# Fitting a nanobody to an acidic patch on XisI

This site on XisI, a protein from the Terrabacteria group, poses a mixed chemical problem. Its helices expose greasy side chains that favor burial, while close by sit glutamates and aspartates that are costly to pull out of water. A binder has to cover the first kind and offer hydrogen bonds or positive charge to the second.

The target sequence: MEQIERYRQIIRQMIETYAAIRPSRGEIEIETIFDAGNDHYELIYSGWNGPYRIHGSVLHVDIRNGKVWIQHDGTEDGIAEELVDAGIPREHIVLAFKPPAIRPHTDFAVA

The starting nanobody: DVQLQASGGGSVQAGGSLRLSCVASQNINSFLSIGWYRQVPGSQRERVALIFANTENYAGSVEGRFTISRDNAKNSIYLQMNNLKPEDSAVYYCRAMFRKRYWGQGTQVTVSS

Backbone model:
């Protein structure tokens, strides 16, 4: 319980940090979705860059079975190492955006 | 791009203190995390102290002896290192992260017994 709440706080703080910085281009709404009841945490961009529709997940992180699942990572260098630096053990982070066959070749959890 | 300049390293005897400084070329509030790593030759860099969002995180080996702090007006972070031990001898690096990781040049800390 204490550990999971700590993970929730870390994930929320990370997403809020990315949400506070506006994209350099376009008219973009920045939306966070924090569903602590089911442990789904999202950052979504929604808007327009000129004639082009911008709508999609920037970050999608879940907590499942006591581990942090990175479902989508739209950052250039990835957030997994930042979560490690914030105090989440590598064995409690799943790179869910990678095929399961690839995950054993990373330093992170398979599931 | 982002430049990080670390300073304040040197030689001290065990039990002594040093204060490291790191100046960033841009507003440090724009980073998800910023802090200090260290590396002994032949080993990987390891986290020493980090400000993640607004939360301080320390490696267990330095907790209670080292203190990280920031001065937003000067775009700077600091590492106050007290009660230094020979095992704290390493090259210390300033690092910042938001979307991408940026490393400063190292500054040598040598603690003699």

All structures here are computer models, and each verdict on binding is predicted from them rather than measured. Residues are numbered sequentially along each chain, without an antibody numbering scheme.

The nanobody starts with all three binding loops engaged. Its Leu32 in CDR1 and Phe52 in CDR2 lie against the target's helices around Met14. In CDR3, Arg95 forms salt bridges with target Glu82 and Asp85, Arg101 also pairs with Glu82, and the backbone of Arg99 bonds to the target's loop at Glu76 and Asp77. Every mutation is in the binder, and each mutant is built on the running best and compared with it.

## What does lysine 100 to tyrosine do?

Predicted affinity decreases, so the starting design stays. Lys100, in CDR3, rests against target Glu76 and Asp77. The mutant cannot be placed reliably on the target, but losing a positive charge beside two acids is a plausible cost.

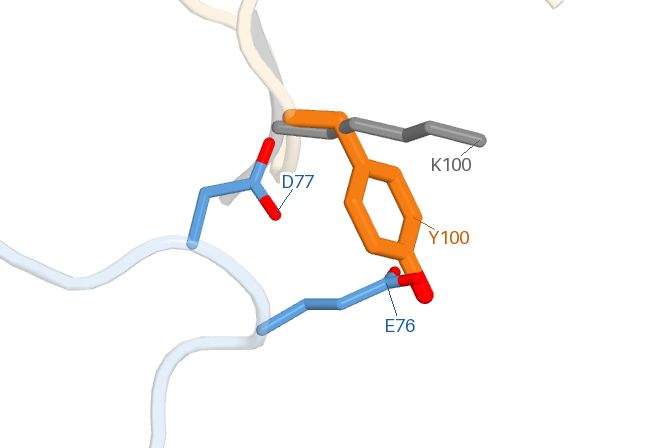
Lysine 100 to tyrosine, laid onto the earlier design's pose, with the old side chain gray, the new one orange and target Glu76 and Asp77 blue. Each close-up shows one of several predicted models, with close polar atoms joined by dashes; the text counts only contacts that most of the models share.

## What about asparagine 54 to aspartate, methionine 97 to arginine and lysine 100 to arginine?

Computed binding goes down, and none is kept. Asn54 in CDR2 has no stable contact beforehand, while in CDR3 Met97 lies against target Glu82 and Lys100 against the acidic loop. With no dependable model of the new complex, the loss cannot be assigned to one mutation.

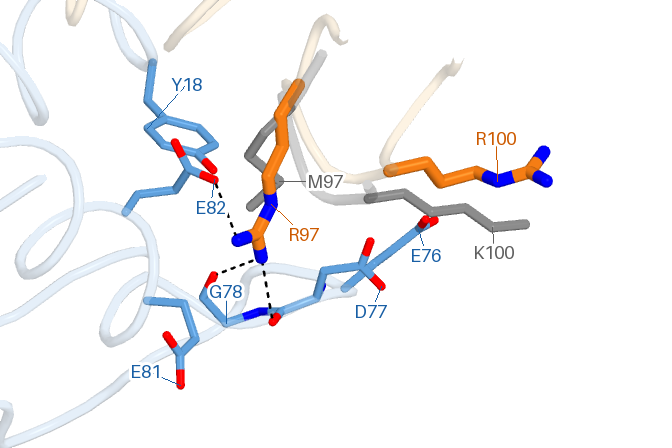
Methionine 97 to arginine and lysine 100 to arginine, with target Glu76, Asp77 and Glu82.

## How does methionine 97 to arginine fare alone?

It lowers predicted affinity and is dropped. Arginine might seem a natural partner for target Glu82, but the binder's Arg95 and Arg101 already serve that acid. A third arginine may crowd them, although the mutant's position is too uncertain to confirm this.

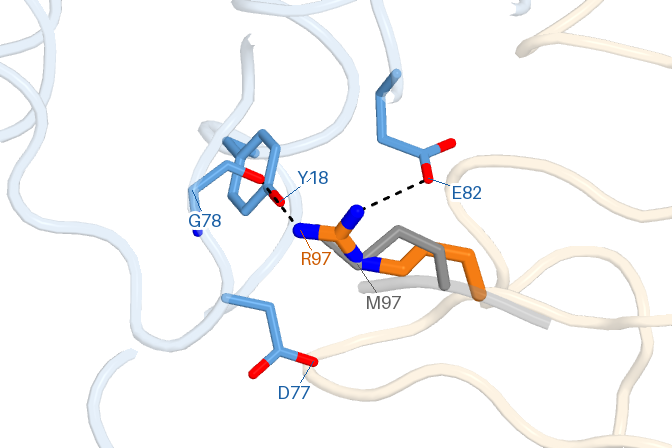
Methionine 97 to arginine near target Tyr18, Asp77, Gly78 and Glu82.

## What follows from serine 30 to aspartate with leucine 32 to valine?

Computed binding falls, and this CDR1 pair is set aside. Ser30 only grazes target Ile21, whereas Leu32 nestles among target Met14, Thr17, Tyr18 and Glu82. No trustworthy arrangement emerges for the mutant. Valine's shorter reach could be responsible, as could adding an acid near an acidic surface.

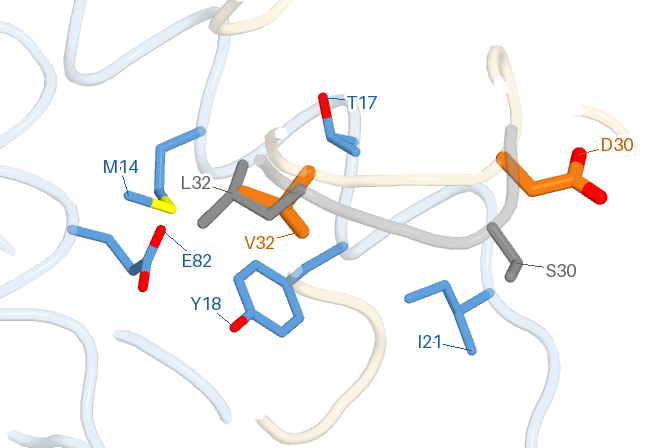
Leucine 32 to valine and serine 30 to aspartate, with target Met14, Thr17, Tyr18 and Ile21.

## What happens with arginine 99 to tyrosine?

Predicted affinity decreases, leaving the starting design in place. Arg99 lies against target Tyr18 and uses its backbone to bond with Tyr18, Glu76 and Asp77. Tyrosine could make backbone bonds too, but the model leaves its placement unresolved, so the contacts offer no explanation.

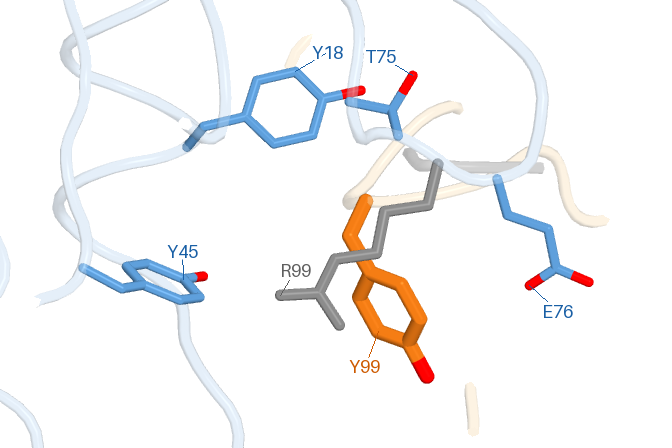
Arginine 99 to tyrosine among target Tyr18, Tyr45, Thr75 and Glu76.

## How do alanine 53 to glycine and phenylalanine 98 to arginine fare?

Computed binding goes up, making this the running best. In CDR3, Arg98 gives up phenylalanine's packing against target Tyr18, keeps the contact with Ile21 and makes a backbone hydrogen bond to Tyr18, which binder Arg99 loses. Binder Arg101 also settles against target Asp77.

In CDR2, Gly53 still brushes target Gln13 but no longer Thr17. Extra positive charge or a more flexible backbone may help, though neither mutation is tested alone.

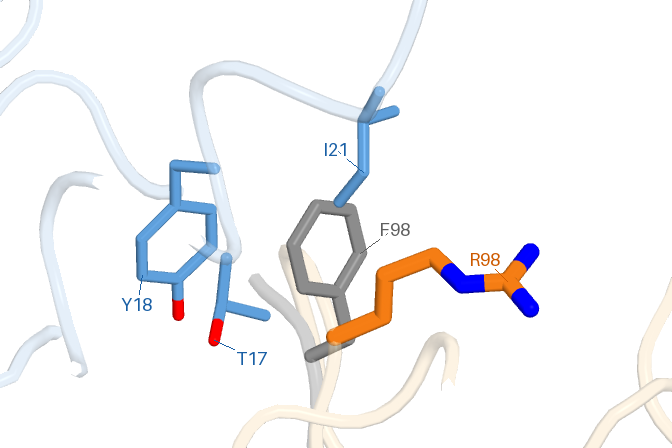
Phenylalanine 98 to arginine beside target Thr17, Tyr18 and Ile21.

## What does phenylalanine 31 to valine do?

Predicted affinity is essentially unchanged, and Phe31 stays. Either side chain at this CDR1 position only skims target Thr17, which suggests the ring adds little to the interface. Binder Arg98 loses its contact with target Ile21 at no evident cost.

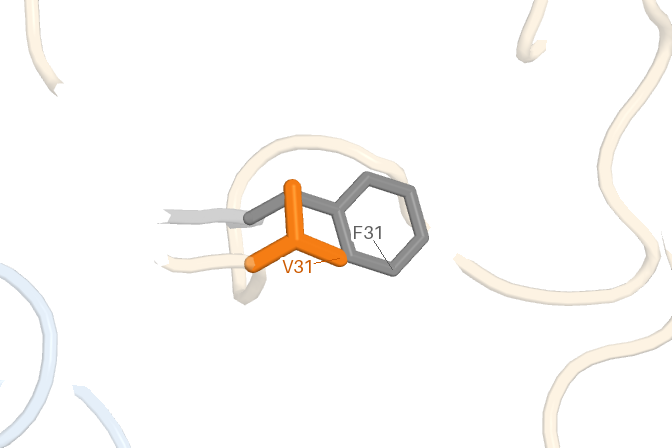
Phenylalanine 31 to valine, with no target residue near enough to draw.

## What about methionine 97 to leucine with arginine 99 to tyrosine?

Computed binding drops sharply, and both are discarded. In the running best, Met97 meets target Glu82, while Arg99 touches target Tyr18 and hydrogen-bonds to Tyr45 and the Glu76 backbone. The mutant has no reliable bound structure. Branched leucine may fit less well than flexible methionine, but its effect cannot be separated from tyrosine's.

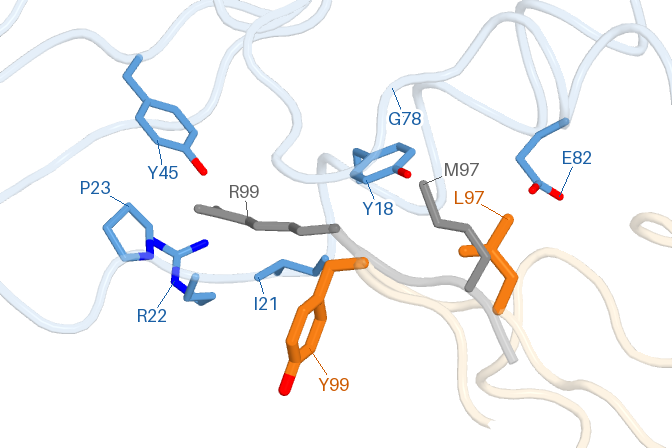
Arginine 99 to tyrosine and methionine 97 to leucine, with target Tyr18, Tyr45 and Glu82.

## What happens with methionine 97 to serine?

Predicted affinity goes down, so Met97 remains. Small, polar serine probably cannot fill the space methionine occupies against target Glu82, though the mutant's placement is uncertain. Since arginine also loses here, the position seems to prefer a side chain that is both long and uncharged.

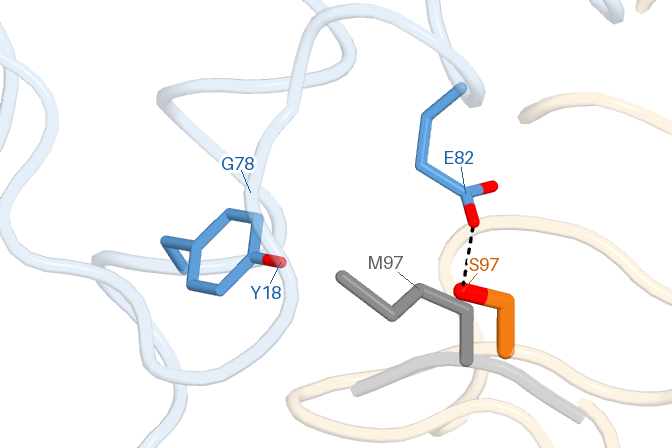
Methionine 97 to serine near target Tyr18, Gly78 and Glu82.

## How does asparagine 29 to serine fare?

Predicted affinity increases, and Ser29 joins the running best. Neither residue at this CDR1 position makes lasting contact with the target, so the contacts do not explain the gain. An effect on the loop's shape is one possibility.

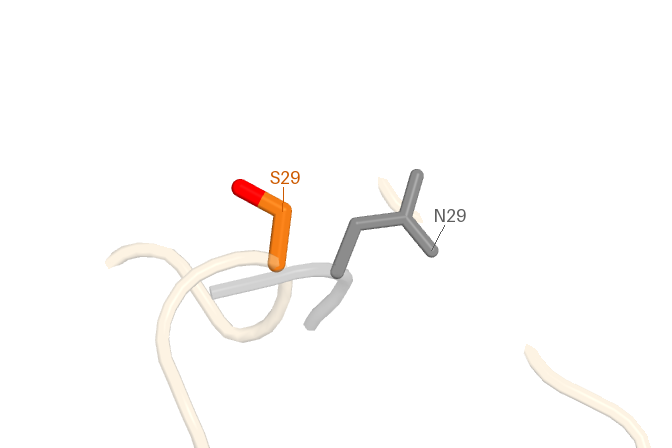
Asparagine 29 to serine, with no target residue close enough to show.

## What follows from arginine 99 to threonine?

Computed binding rises, and Thr99 is carried forward. Arginine's hydrogen bond to target Tyr45 disappears, but threonine tucks against Thr75, and the backbone pairing now covers Asp77 as well as Glu76. Binder Ser30 also comes to rest on target Ile21. The gain may reflect better alignment of CDR3 with the target's loop.

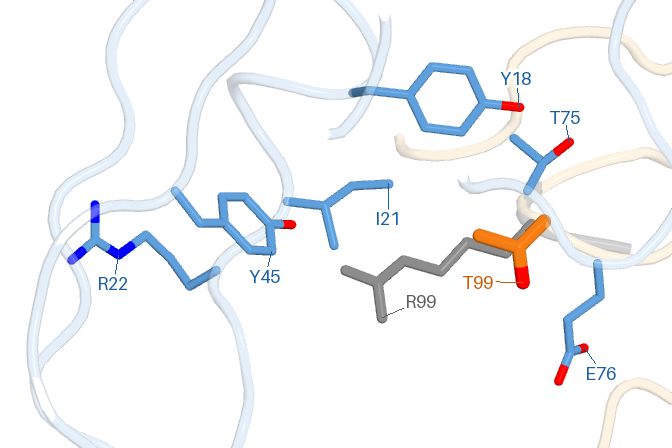
Arginine 99 to threonine among target Tyr18, Tyr45, Thr75 and Glu76.

## What about phenylalanine 52 to asparagine with methionine 97 to arginine?

Predicted affinity decreases steeply, and neither is kept. Phe52 covers target Ile10, Met14, Glu82 and Ala86, a mostly nonpolar patch that asparagine is unlikely to suit. Replacing Met97, beside target Glu82, with arginine is already unfavorable in the starting design. Both may contribute, but there is no credible model of this complex to check.

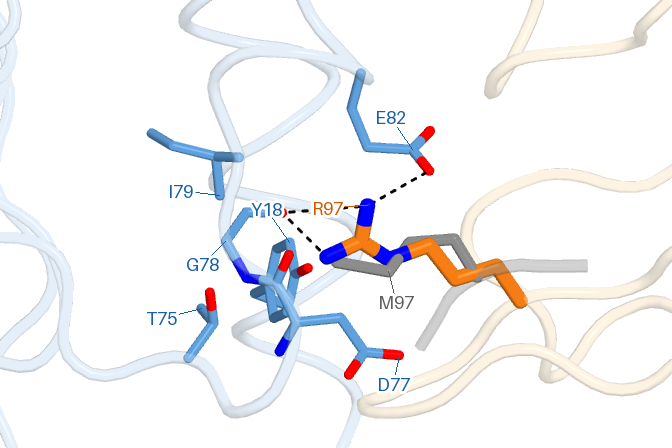
Methionine 97 to arginine with target Tyr18, Thr75, Asp77 and Glu82.

## What does lysine 100 to arginine do alone?

Computed binding goes down, so Lys100 stays. Arginine gains a salt bridge to target Glu76 but loses lysine's snug contact with Glu76 and Asp77. A salt bridge competes with water, and this one may not repay the lost packing.

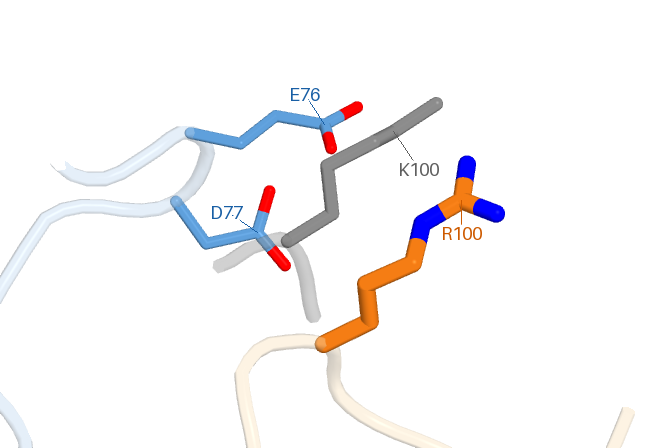
Lysine 100 to arginine beside target Glu76 and Asp77.

## What happens with threonine 99 to tyrosine?

Predicted affinity increases, giving a new running best. Tyr99 trades threonine's contact with target Thr75 for one with Tyr18, plausibly a good partner for another ring, and preserves the backbone bonds to Glu76 and Asp77.

Tyrosine here lowers computed binding in the starting design. The binder now carries Ser29, Gly53 and Arg98, so the ring's value appears to depend on its surroundings.

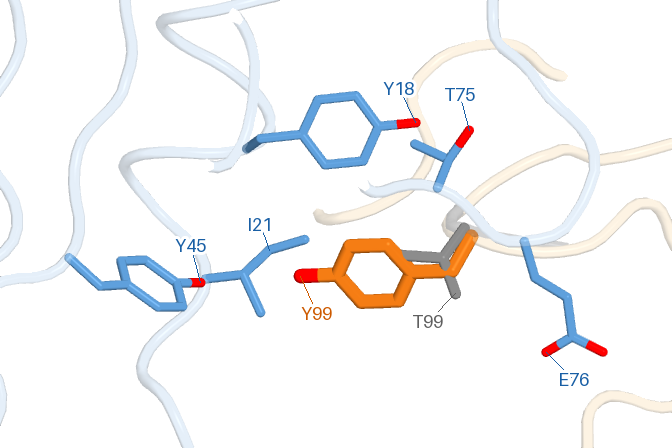
Threonine 99 to tyrosine among target Tyr18, Ile21, Thr75 and Glu76.

## How do phenylalanine 52 to leucine, asparagine 54 to lysine and lysine 100 to arginine fare?

Computed binding falls a long way, and all three are dropped. Leu52 exchanges target Ile10 for Gln13. Lys54 presses against Gln13 and makes a backbone hydrogen bond to it, where asparagine hardly reaches. Arg100 forms a salt bridge with target Glu76 but leaves Asp77.

Elsewhere, binder Leu50 and Tyr99 gain contacts with target Ala86 and Ile21, respectively. However, binder Leu32 parts from target Glu82, and binder Thr55 and Arg98 lose their hydrogen bonds to target Gln13 and Tyr18. These losses may outweigh the gains, with no single mutation clearly responsible.

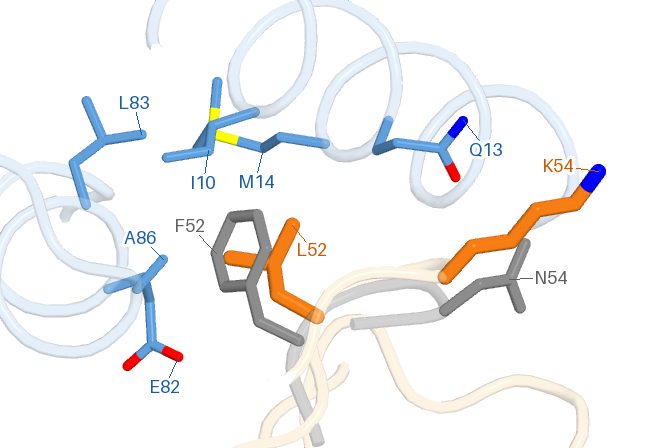
Phenylalanine 52 to leucine and asparagine 54 to lysine, with target Ile10, Gln13, Met14 and Ala86.

## What does lysine 100 to arginine do next to binder Tyr99?

Predicted affinity holds about level, and Lys100 is retained. This time arginine forms the salt bridge with target Glu76 while staying against both Glu76 and Asp77. That fits the idea that the packing matters more than the bridge. It also suggests that Arg100 alone does not account for the previous mutant's large loss.

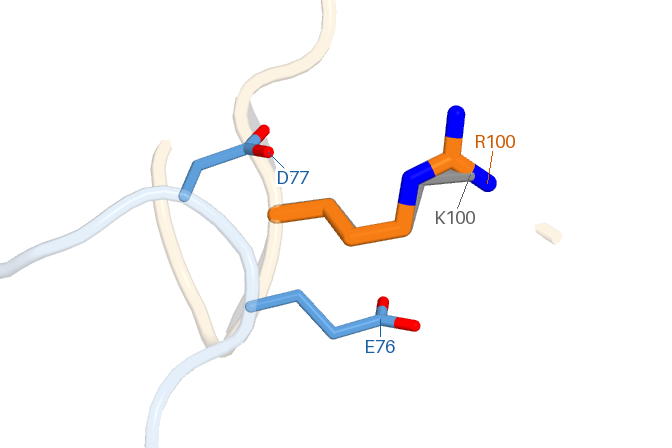
Lysine 100 to arginine with target Glu76 and Asp77.

## What about phenylalanine 52 to leucine, threonine 55 to isoleucine and tyrosine 99 to threonine?

Computed binding goes up, and all three enter the running best. In CDR2, Ile55 replaces a hydrogen bond to target Gln13 with packing along Arg6, Gln9, Ile10 and Gln13. Leu52 keeps target Met14 and Glu82 and adds Gln13, but releases Ile10 and Ala86. Thr99 leaves target Tyr18 for Thr75 and Glu76, keeping the backbone pairing and adding a hydrogen bond to the Glu76 backbone.

The neighbors adjust too. Binder Leu50 reaches target Ala86, Asn54 makes a backbone bond to target Gln13, and Leu32 trades target Glu82 for Thr17. Binder Ser30 loses target Ile21, and Arg98 loses its bond to target Tyr18. Ile55 and Leu50 may cover what the smaller Leu52 vacates, but the credit belongs to the combination.

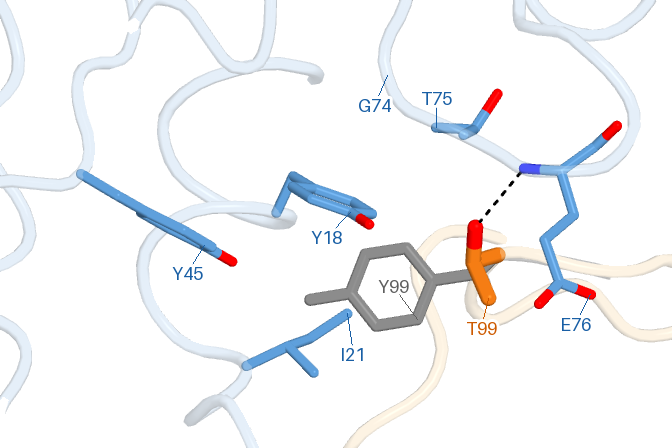
Tyrosine 99 to threonine among target Tyr18, Gly74, Thr75 and Glu76.

## How does leucine 32 to valine fare alone?

Predicted affinity decreases, and Leu32 stays. Valine still meets target Thr17 and Tyr18 but no longer reaches Met14. In CDR3, Met97 loses target Thr75, while Thr99 loses its packing and its extra hydrogen bond at target Glu76. Leucine's additional carbon may help seat the neighboring loop as well as its own.

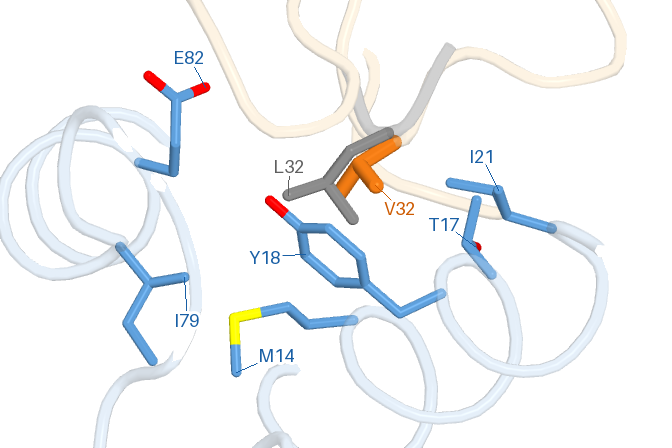
Leucine 32 to valine near target Met14, Thr17, Tyr18 and Glu82.

## The best design and its mutations

The overall best combines asparagine 29 to serine, phenylalanine 52 to leucine, alanine 53 to glycine, threonine 55 to isoleucine, phenylalanine 98 to arginine and arginine 99 to threonine. Its predicted affinity is far higher than the starting design's, and its interface is modeled with confidence.

Its sequence: DVQLQASGGGSVQAGGSLRLSCVASQNISSFLSIGWYRQVPGSQRERVALILGNIENYAGSVEGRFTISRDNAKNSIYLQMNNLKPEDSAVYYCRAMRTKRYWGQGTQVTVSS

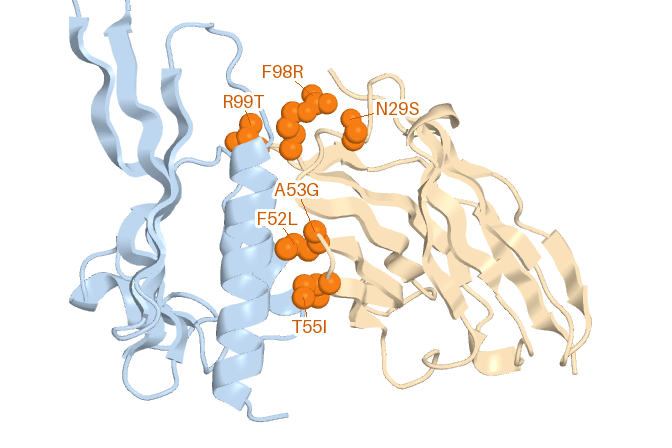
The whole final complex, with the target pale blue, the binder pale orange and side chains that differ from the start as orange spheres.

## What this target wants from a binder

The predictions favor nonpolar side chains along the target's first helix. Binder Leu32 reaches target Met14, and Leu52 with Ile55 covers the stretch from Arg6 to Met14. Around the acids, the favored design keeps binder Arg95 and Arg101 for salt bridges, with Ser33 and Tyr37 hydrogen-bonding to target Glu82 and Asp85. These four are never mutated, so their importance is inferred from contacts alone.

In CDR3, the models prefer long, uncharged methionine at 97 and a lysine at 100 that lies against target Glu76 and Asp77. Position 99 appears to need backbone pairing with that same loop, which threonine or tyrosine can support, depending on context. Arg98 is favored together with Gly53, and Ser29 helps for reasons the contacts do not reveal.

The predictions argue against shortening Leu32, putting arginine or serine at 97, or putting tyrosine at 100, and more tentatively against a polar residue at 52. They also caution against adding arginine simply because the target is acidic: at 100, its new salt bridge at best leaves computed binding unchanged.